# Shaping a nanobody against a Geoalkalibacter HPt domain

The starting design is a 126-residue nanobody that sets all three of its binding loops, the CDRs, against a mostly helical face of an HPt domain-containing protein from Geoalkalibacter. Every complex here is modelled, and every binding outcome is a prediction rather than a measurement.

Target, possibly one domain of the full protein: MSSNTLPPPVDLTDLIEDLGSQKSVISSLIEQFNIDCPRYVRTLNEAICQKDGAKIEKTAHSMKSLLGIFQALQAYALAEEVEQRGRENKFEGIDALAVELNQEVERVQTYLARF

Starting design: QVQLVESGGGLVQAGDSLRLSCAASGRTIYVANMAWFRQAPGKEREFVAAINWYGGKTYYADSVRGRFTISKDNAKNTVNLRMNSLKSEDTAIYYCAAKRLGFGRNVPAESVYNYWGQGTQVTVSS

The two are predicted to dock like this:
């Protein structure tokens, strides 16, 4: 399957409805996402290296909160799995999962850049 | 993190009016809706009213429609509930709540609210 046939990485319908005519708020939310989300990815990678399950869980939870604003369901589901593994201290394969999460976050950022 | 602080509760007589306020602070850019819920003794917490933070659309439970008015003050980051024609059945603890942007469209559903105040008591006597 070609990656070009993937569903869009975000769904802005609910966000647009919530914001009404205040389009400038969308830009501010995207700016904050672009600051915070890469920092969370770095923190997550560090926590994985340290096998710090509590920090993995907390960081993934924060990423879910940001991803939810944009209904980034694919990235959100990956962050949720990382969060669960952190909560349960289950580190097998978590590096590969974190790579997949980062790739999906980059897809979100690329999509949001057109706004 | 959003912090919510209610004020304005108290003891009043049936037929009176009362105004509740909820002050929001913290990362309020992420708030989609502010709402009031209430819990009477021995009952489940129930939806009263909500307002969309940015667009101003309002929602009311049938039991308060026409008597209660929700509004917001952008300058003060507050949401107000004006309660007119109060009845003894309006006696409850009133809670302010906030729903985050991008989560859930069922505005009256308690489960979509992420942040909660500590509540303020409203008592309506005859």
């Amino acid at each position: 399957m070609s990656s070009n046939t993937l569903p869009p990485p975000v769904d802005l319908t609910d966000l647009i409805e919530d914001l009404g005519s205040q389009k400038s708020v969308i830009s501010s939310l995207i700016e904050q996402f672009n600051i915070d989300c890469p920092r969370y990815v770095r923190t997550l990678n560090e926590a994985i290296c340290q096998k710090d399950g509590a920090k993995i869980e907390k960081t993934a939870h924060s990423m879910k909160s940001l991803l939810g604003i944009f209904q980034a369901l694919q990235a959100y589901a990956l962050a949720e799995e990382v969060e669960q593994r952190g909560r349960e201290n289950k580190f097998e394969g978590i590096d590969a999962l974190a790579v997949e999460l980062n790739q999906e976050v980059e897809r979100v950022q690329t999509y949001l850049a057109r706004f | 993190q959003v912090q919510l602080v209610e004020s304005g509760g108290g003891l009043v007589q049936a037929g009176d009016s009362l105004r509740l306020s909820c002050a929001a602070s913290g990362r309020t850019i992420y708030v989609a809706n502010m709402a009031w819920f209430r819990q009477a003794p021995g009952k489940e917490r129930e939806f009263v009213a909500a307002i969309n933070w940015y667009g101003g659309k309002t929602y009311y439970a049938d039991s308060v429609r026409g008597r209660f008015t929700i509004s917001k003050d952008n300058a003060k980051n507050t949401v107000n509930l004006r309660m007119n024609s109060l009845k003894s059945e309006d006696t409850a603890i009133y809670y302010c709540a906030a729903k985050r942007l991008g989560f859930g469209r069922n505005v009256p559903a308690e489960s979509v609210y992420n942040y909660w105040g500590q509540g303020t008591q409203v008592t309506v006597s005859s």

Numbering runs sequentially along each chain, without an antibody scheme. Residues belong to the binder unless marked as the target's.

In CDR1, Ile29 and Tyr30 rest on target Leu29, while Arg27 forms a salt bridge with target Asp36. In CDR2, Tyr54 lies against target Leu19, Gln22 and Val25. CDR3 places Leu101 among target leucines and Phe103 over target Gly68, and its Lys99 and Arg105 pair with target Asp18 and Asp14, respectively.

## CDR1 and CDR3 against the helices

Problem: Rate Tyr30Thr as positive, negative or null for affinity.

Solution: Negative, the prediction says. Tyr30 lies against target Leu29 and Ile69, and the much shorter threonine probably cannot span them. The mutant has no reliably modelled position on the target, so its contacts are unknown. The starting design remains the running best.

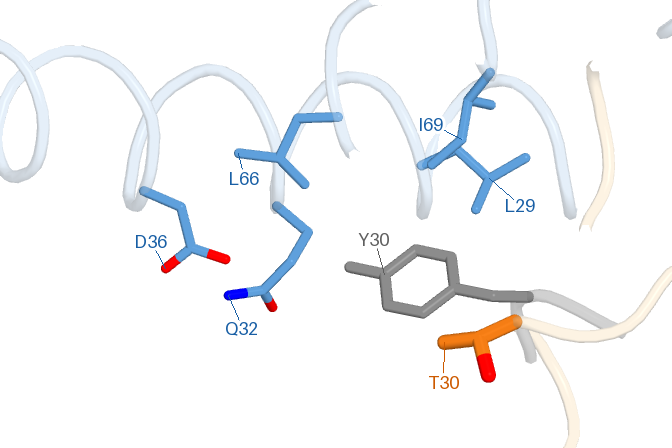
Tyr30Thr laid onto the earlier pose, with the old side chain gray, the new one orange, and target Leu29, Gln32, Asp36, Leu66 and Ile69 blue. Here and below, any dashes link polar atoms that lie close in one sampled model; the description keeps to bonds found in a majority of the models.

Problem: Rank Ile29Ala/Arg105Tyr against the running best: which binds more strongly?

Solution: The running best is predicted to bind more strongly, and stays. Alanine would trim the contact with target Leu29, and tyrosine cannot keep the salt bridge to target Asp14. The mutant's placement is uncertain, and either loss could matter.

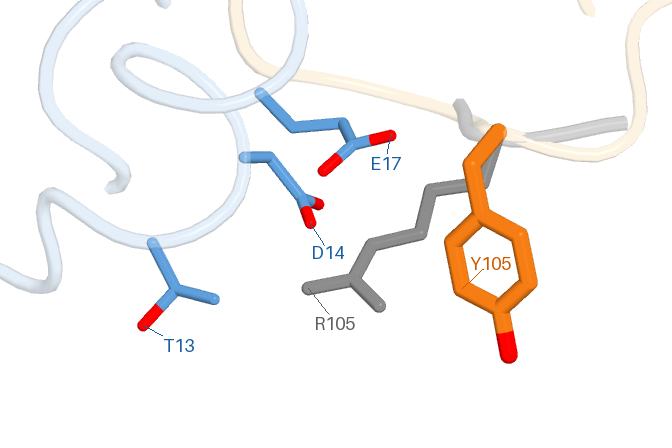
Arg105Tyr beside target Thr13, Asp14 and Glu17.

Problem: In your opinion, does Gly102Tyr push affinity up or down?

Solution: Down, as computed, so glycine stays. The backbone of Gly102 hydrogen-bonds to target Gln71. No dependable pose emerges for the mutant, but a bulky ring may crowd this close approach.

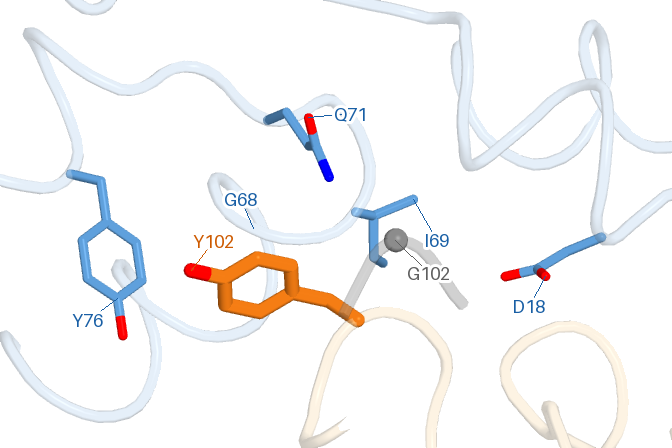
Gly102Tyr with target Asp18, Gly68, Ile69, Gln71 and Tyr76.

Problem: Explain briefly how Ile29Thr/Arg105Tyr changes binding.

Solution: It erodes predicted binding and is dropped. Threonine keeps isoleucine's branching but offers target Leu29 less hydrophobic surface, and the charge facing target Asp14 is again removed. The pose is unresolved, and because both mutants at position 29 carry Arg105Tyr, neither isolates the cause.

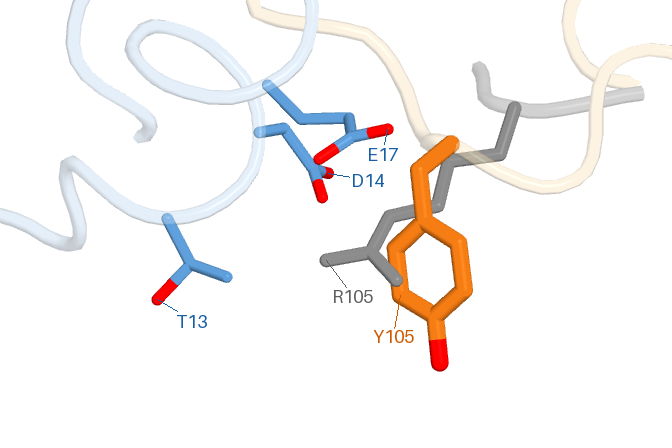
Arg105Tyr near target Thr13, Asp14 and Glu17.

Problem: Is Arg27Ile positive, negative or null for affinity?

Solution: Negative, by prediction, and the starting design still leads. Isoleucine cannot replace arginine's salt bridge with target Asp36. That loss is a plausible cause, although the mutant cannot be placed with confidence.

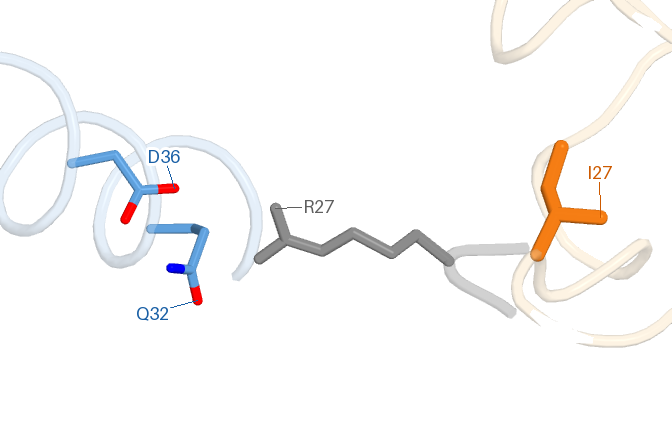
Arg27Ile laid onto the earlier pose, with target Gln32 and Asp36.

## CDR3 and the hydrophobic patch

Problem: Which binds more strongly, Arg100Met/Phe103Trp or the running best?

Solution: The mutant is predicted to be stronger and becomes the running best. Met100 keeps arginine's contact with target Ser65 and adds target Ile69, a suitable partner for a flexible nonpolar chain. Trp103 still covers target Gly68, whose lack of a side chain leaves room for a ring. It also reaches target Ser65 and Tyr76 and hydrogen-bonds to that serine's backbone, which phenylalanine's ring cannot do. CDR1 gains contacts with target Ser28 and Gln32. Either mutation, or both, may drive the gain.

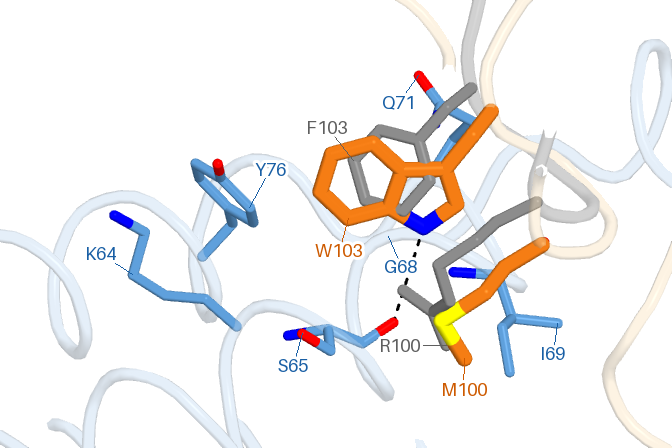
Arg100Met/Phe103Trp with target Ser65, Gly68, Ile69 and Tyr76.

Problem: Would you expect Leu101Pro to push affinity up or down?

Solution: Up, in the model, and this mutant becomes the running best. Leucine touches target Leu15, Asp18, Leu19 and Leu29, whereas proline keeps only the last. CDR1 also loses packing against target Gln32 and a hydrogen bond to the backbone of target Phe33. These contacts do not explain the gain. Perhaps proline's ring holds the loop in a shape suited to binding.

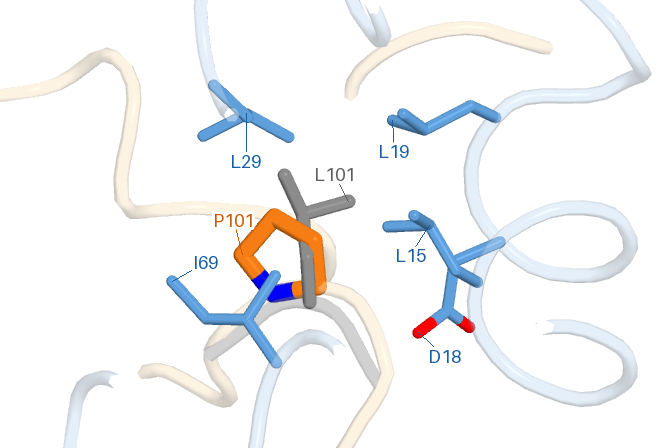
Leu101Pro among target Leu15, Asp18, Leu19, Leu29 and Ile69.

Problem: Say how Gly102Met/Gly104Lys changes binding.

Solution: It sharply erodes predicted binding, so both glycines stay. In the running best, the Gly102 backbone bonds to target Asp18 and Gln71, while Gly104 only grazes target Asp14 and Gln71. The mutant finds no convincing pose. Long side chains at either position may disturb a turn that relies on glycine's flexibility.

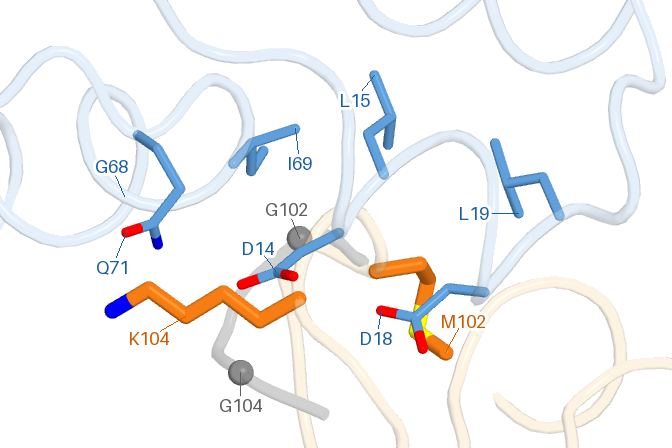
Gly102Met/Gly104Lys laid onto the earlier pose, with target Asp14, Asp18, Ile69 and Gln71.

Problem: Rate Ile29Phe as positive, negative or null for affinity.

Solution: Strongly negative, as modelled, so isoleucine is kept. Ile29 fits against target Ser28 and Leu29. Phenylalanine is also hydrophobic, but its broad, rigid ring may not suit that spot. The mutant's placement is too uncertain to confirm this.

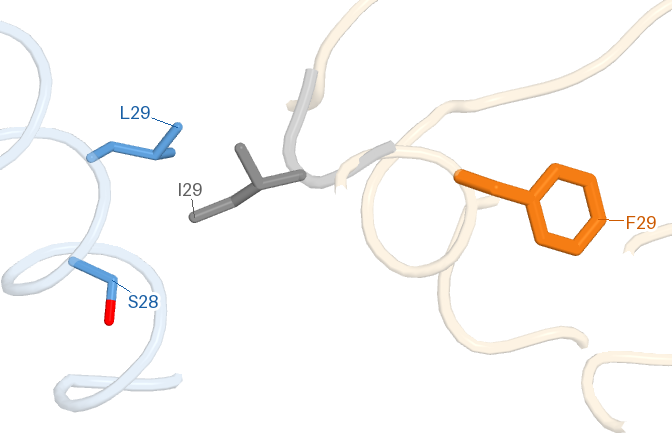
Ile29Phe laid onto the earlier pose, beside target Ser28 and Leu29.

Problem: Rank Pro101Val against the running best for binding strength.

Solution: The running best is predicted to bind far more strongly, and stays. Valine keeps target Leu29 and adds target Leu15, Leu19 and Ile69. Elsewhere, Tyr30 gains contact with target Gln32 and Arg105 loses packing against target Asp14. The contacts alone do not account for the fall. Both leucine and valine touch more than proline yet fare worse, suggesting that backbone shape matters most here.

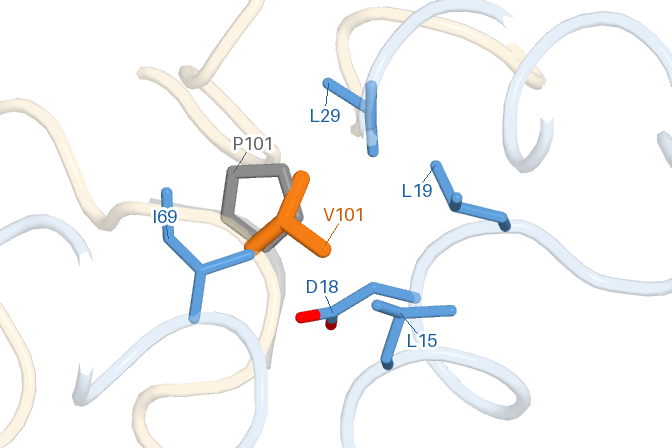
Pro101Val among target Leu15, Asp18, Leu19, Leu29 and Ile69.

## Around the target's aspartates

Problem: In your view, does Tyr30Met/Gly102Phe move affinity up or down?

Solution: Far down, by prediction, and the pair is discarded. Tyr30 now rests on target Leu29, Leu66 and Ile69 and hydrogen-bonds to target Asp36. Methionine lacks both ring and hydroxyl, while Phe102 might disrupt the backbone bonds to target Asp18 and Gln71. No trustworthy pose helps separate these effects.

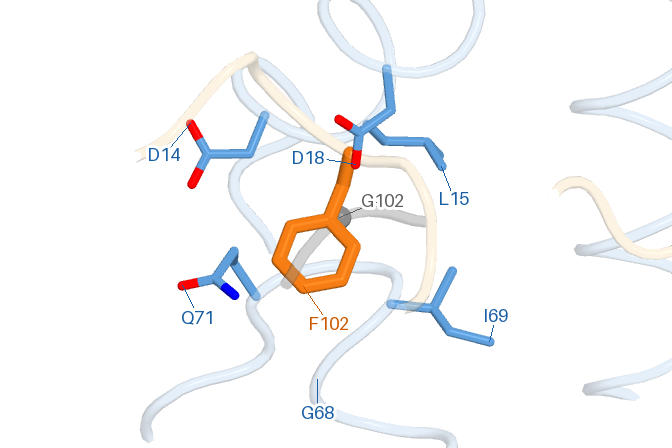
Gly102Phe laid onto the earlier pose, with target Asp18, Gly68, Ile69 and Gln71.

Problem: Explain briefly what Arg27Leu/Tyr30Phe does to binding.

Solution: It greatly weakens computed binding and is not kept. Arg27 and Tyr30 both engage target Asp36, and this mutant removes the charge of one and the hydroxyl of the other. Its pose is uncertain, but leaving that carboxylate without either partner is plausibly costly.

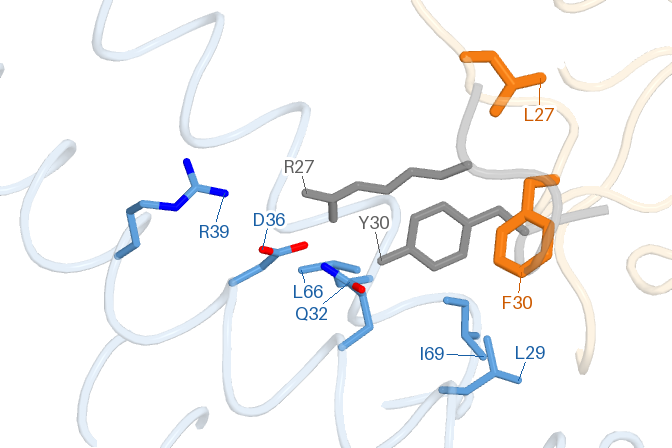
Arg27Leu/Tyr30Phe with target Leu29, Gln32, Asp36 and Arg39.

Problem: Is Gly104Arg positive, negative or null for affinity?

Solution: Strongly negative, the prediction says, so glycine remains. Gly104 only brushes target Asp14 and Gln71, which does not explain such a loss. Arginine might seem a good partner for the nearby aspartate, yet the mutant has no reliable placement. The loop may need a backbone bend that glycine makes most easily.

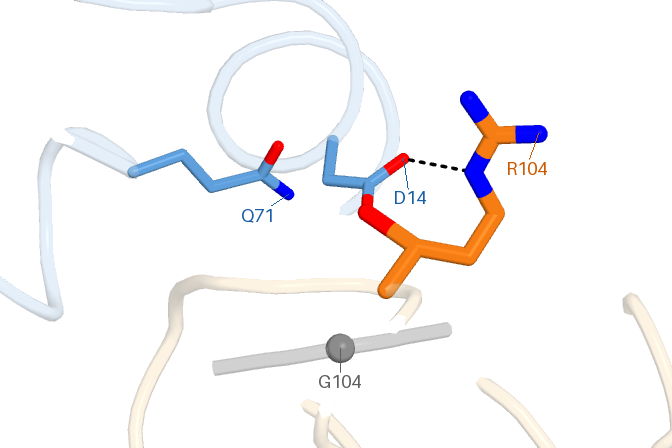
Gly104Arg beside target Asp14 and Gln71.

## The aromatic contacts and their neighbours

Problem: Which binds more strongly, Tyr54Phe/Gly55Thr or the running best?

Solution: The mutant appears stronger in the model and becomes the running best. Phe54 keeps the contacts with target Leu19, Gln22 and Val25, so the hydroxyl seems dispensable on this largely nonpolar patch. Its backbone also regains a hydrogen bond to target Gln22 seen in the starting design. Thr55 lightly touches target Asp18, Leu19 and Gly20, where glycine has no steady contact. Neither mutation can be credited alone.

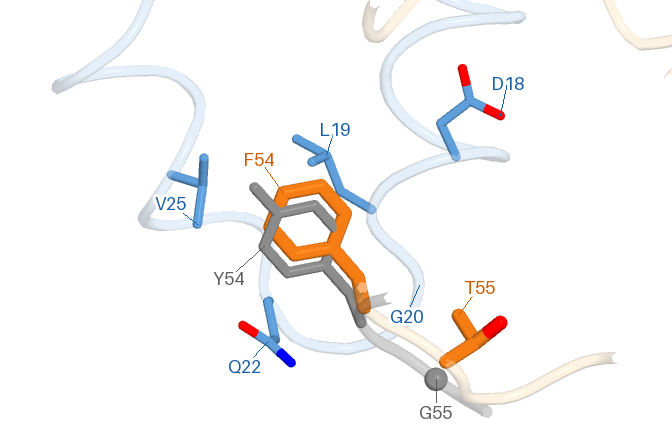
Tyr54Phe/Gly55Thr with target Asp18, Leu19, Gly20, Gln22 and Val25.

Problem: Do you think Met100Leu/Trp103Asn pushes affinity up or down?

Solution: Steeply down, as computed, leaving the running best unchanged. Asparagine can donate a hydrogen bond but cannot match tryptophan's spread over target Ser65, Gly68 and Tyr76. Branched leucine may also fit target Ser65 and Ile69 less well than methionine. With the pose unresolved, both remain inferences.

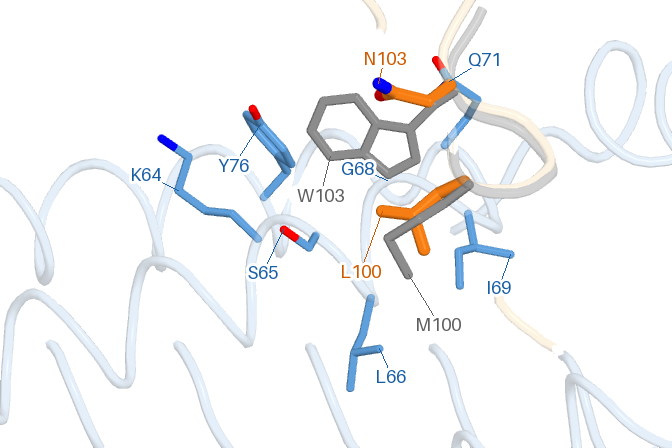
Met100Leu/Trp103Asn with target Ser65, Gly68, Ile69 and Tyr76.

Problem: Describe how Tyr30Leu/Gly102Val changes binding.

Solution: It severely erodes predicted binding and is set aside. Leucine cannot make tyrosine's hydrogen bond to target Asp36, and valine may strain the backbone that meets target Asp18 and Gln71. The new contacts cannot be read with confidence, but the result agrees with the earlier single mutations at both positions.

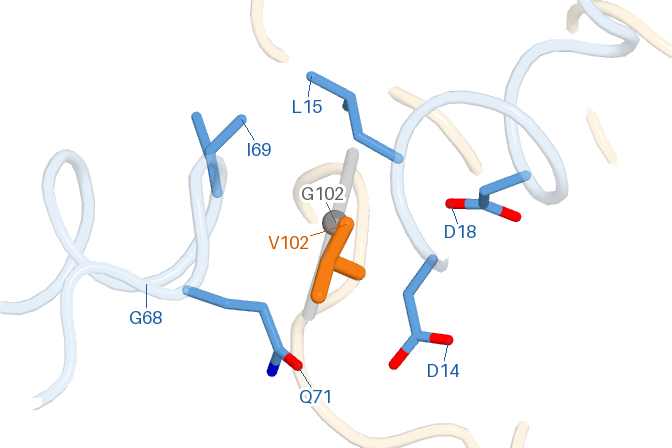
Gly102Val near target Asp18, Gly68, Ile69 and Gln71.

Problem: Rate Val31Ile as positive, negative or null for affinity.

Solution: Null, most likely, since predicted binding is about the same. Neither side chain makes steady contact with the target, so the extra carbon probably has little to act on. Valine stays.

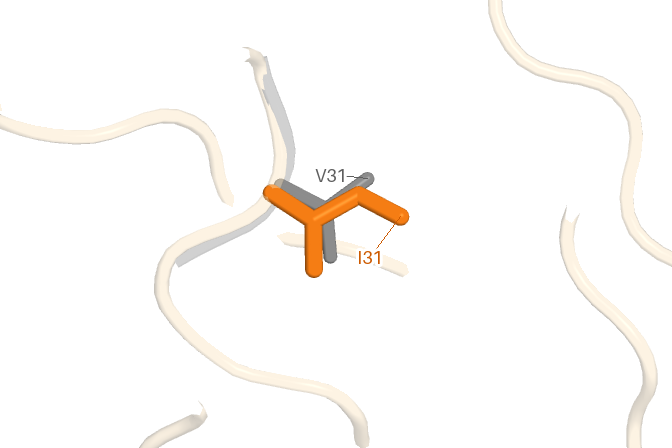
Val31Ile, with no target residue close enough to be drawn.

Problem: Rank Asn33Thr against the running best: which binds more strongly?

Solution: Neither, as they look about equivalent in the model. Asn33 only skims target Asp18, and threonine makes no lasting contact, suggesting that this touch contributes little. Asparagine stays.

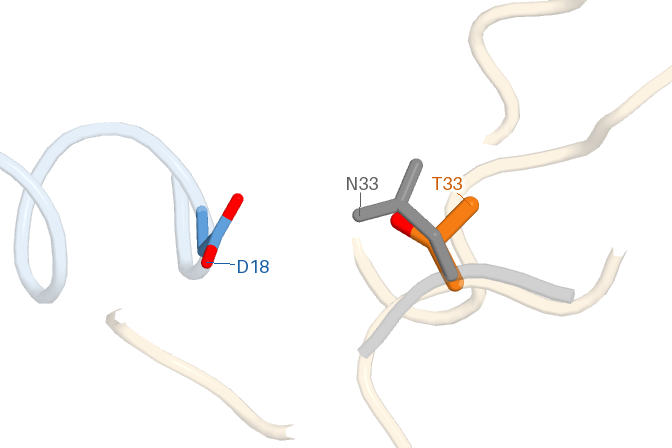
Asn33Thr beside target Asp18.

## The whole interface

The overall best design carries Tyr54Phe/Gly55Thr/Arg100Met/Leu101Pro/Phe103Trp. It is predicted to bind far better than the starting design, with moderate confidence in its modelled interface.

Final design: QVQLVESGGGLVQAGDSLRLSCAASGRTIYVANMAWFRQAPGKEREFVAAINWFTGKTYYADSVRGRFTISKDNAKNTVNLRMNSLKSEDTAIYYCAAKMPGWGRNVPAESVYNYWGQGTQVTVSS

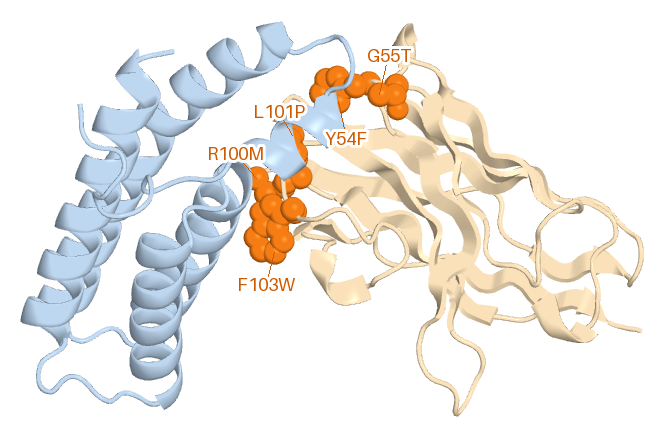
The final complex, with the target pale blue, the binder pale orange and the side chains that differ from the start as orange spheres.

The predictions favor a binder that covers the target's hydrophobic patches while supplying partners for its aspartates. In CDR1, that means a positive Arg27 and the hydroxyl of Tyr30 facing target Asp36, with aliphatic Ile29 and the tyrosine ring on target Leu29. In CDR2, they favor an aromatic Phe54 over target Leu19 and Val25, together with Thr55.

In CDR3, they favor flexible, nonpolar Met100 together with broad Trp103 along target Ser65, Gly68 and Ile69, a rigid proline at 101, and glycines at 102 and 104. Lys99 and Arg105 supply positive charges for target Asp18 and Asp14, though neither is tested alone.

Conservative changes at 31 and 33 make little predicted difference. The changes to avoid are replacing either of those CDR3 glycines, removing the partners of target Asp36, putting a bulky ring at 29, and trading Pro101 for a side chain merely because it touches more of the target.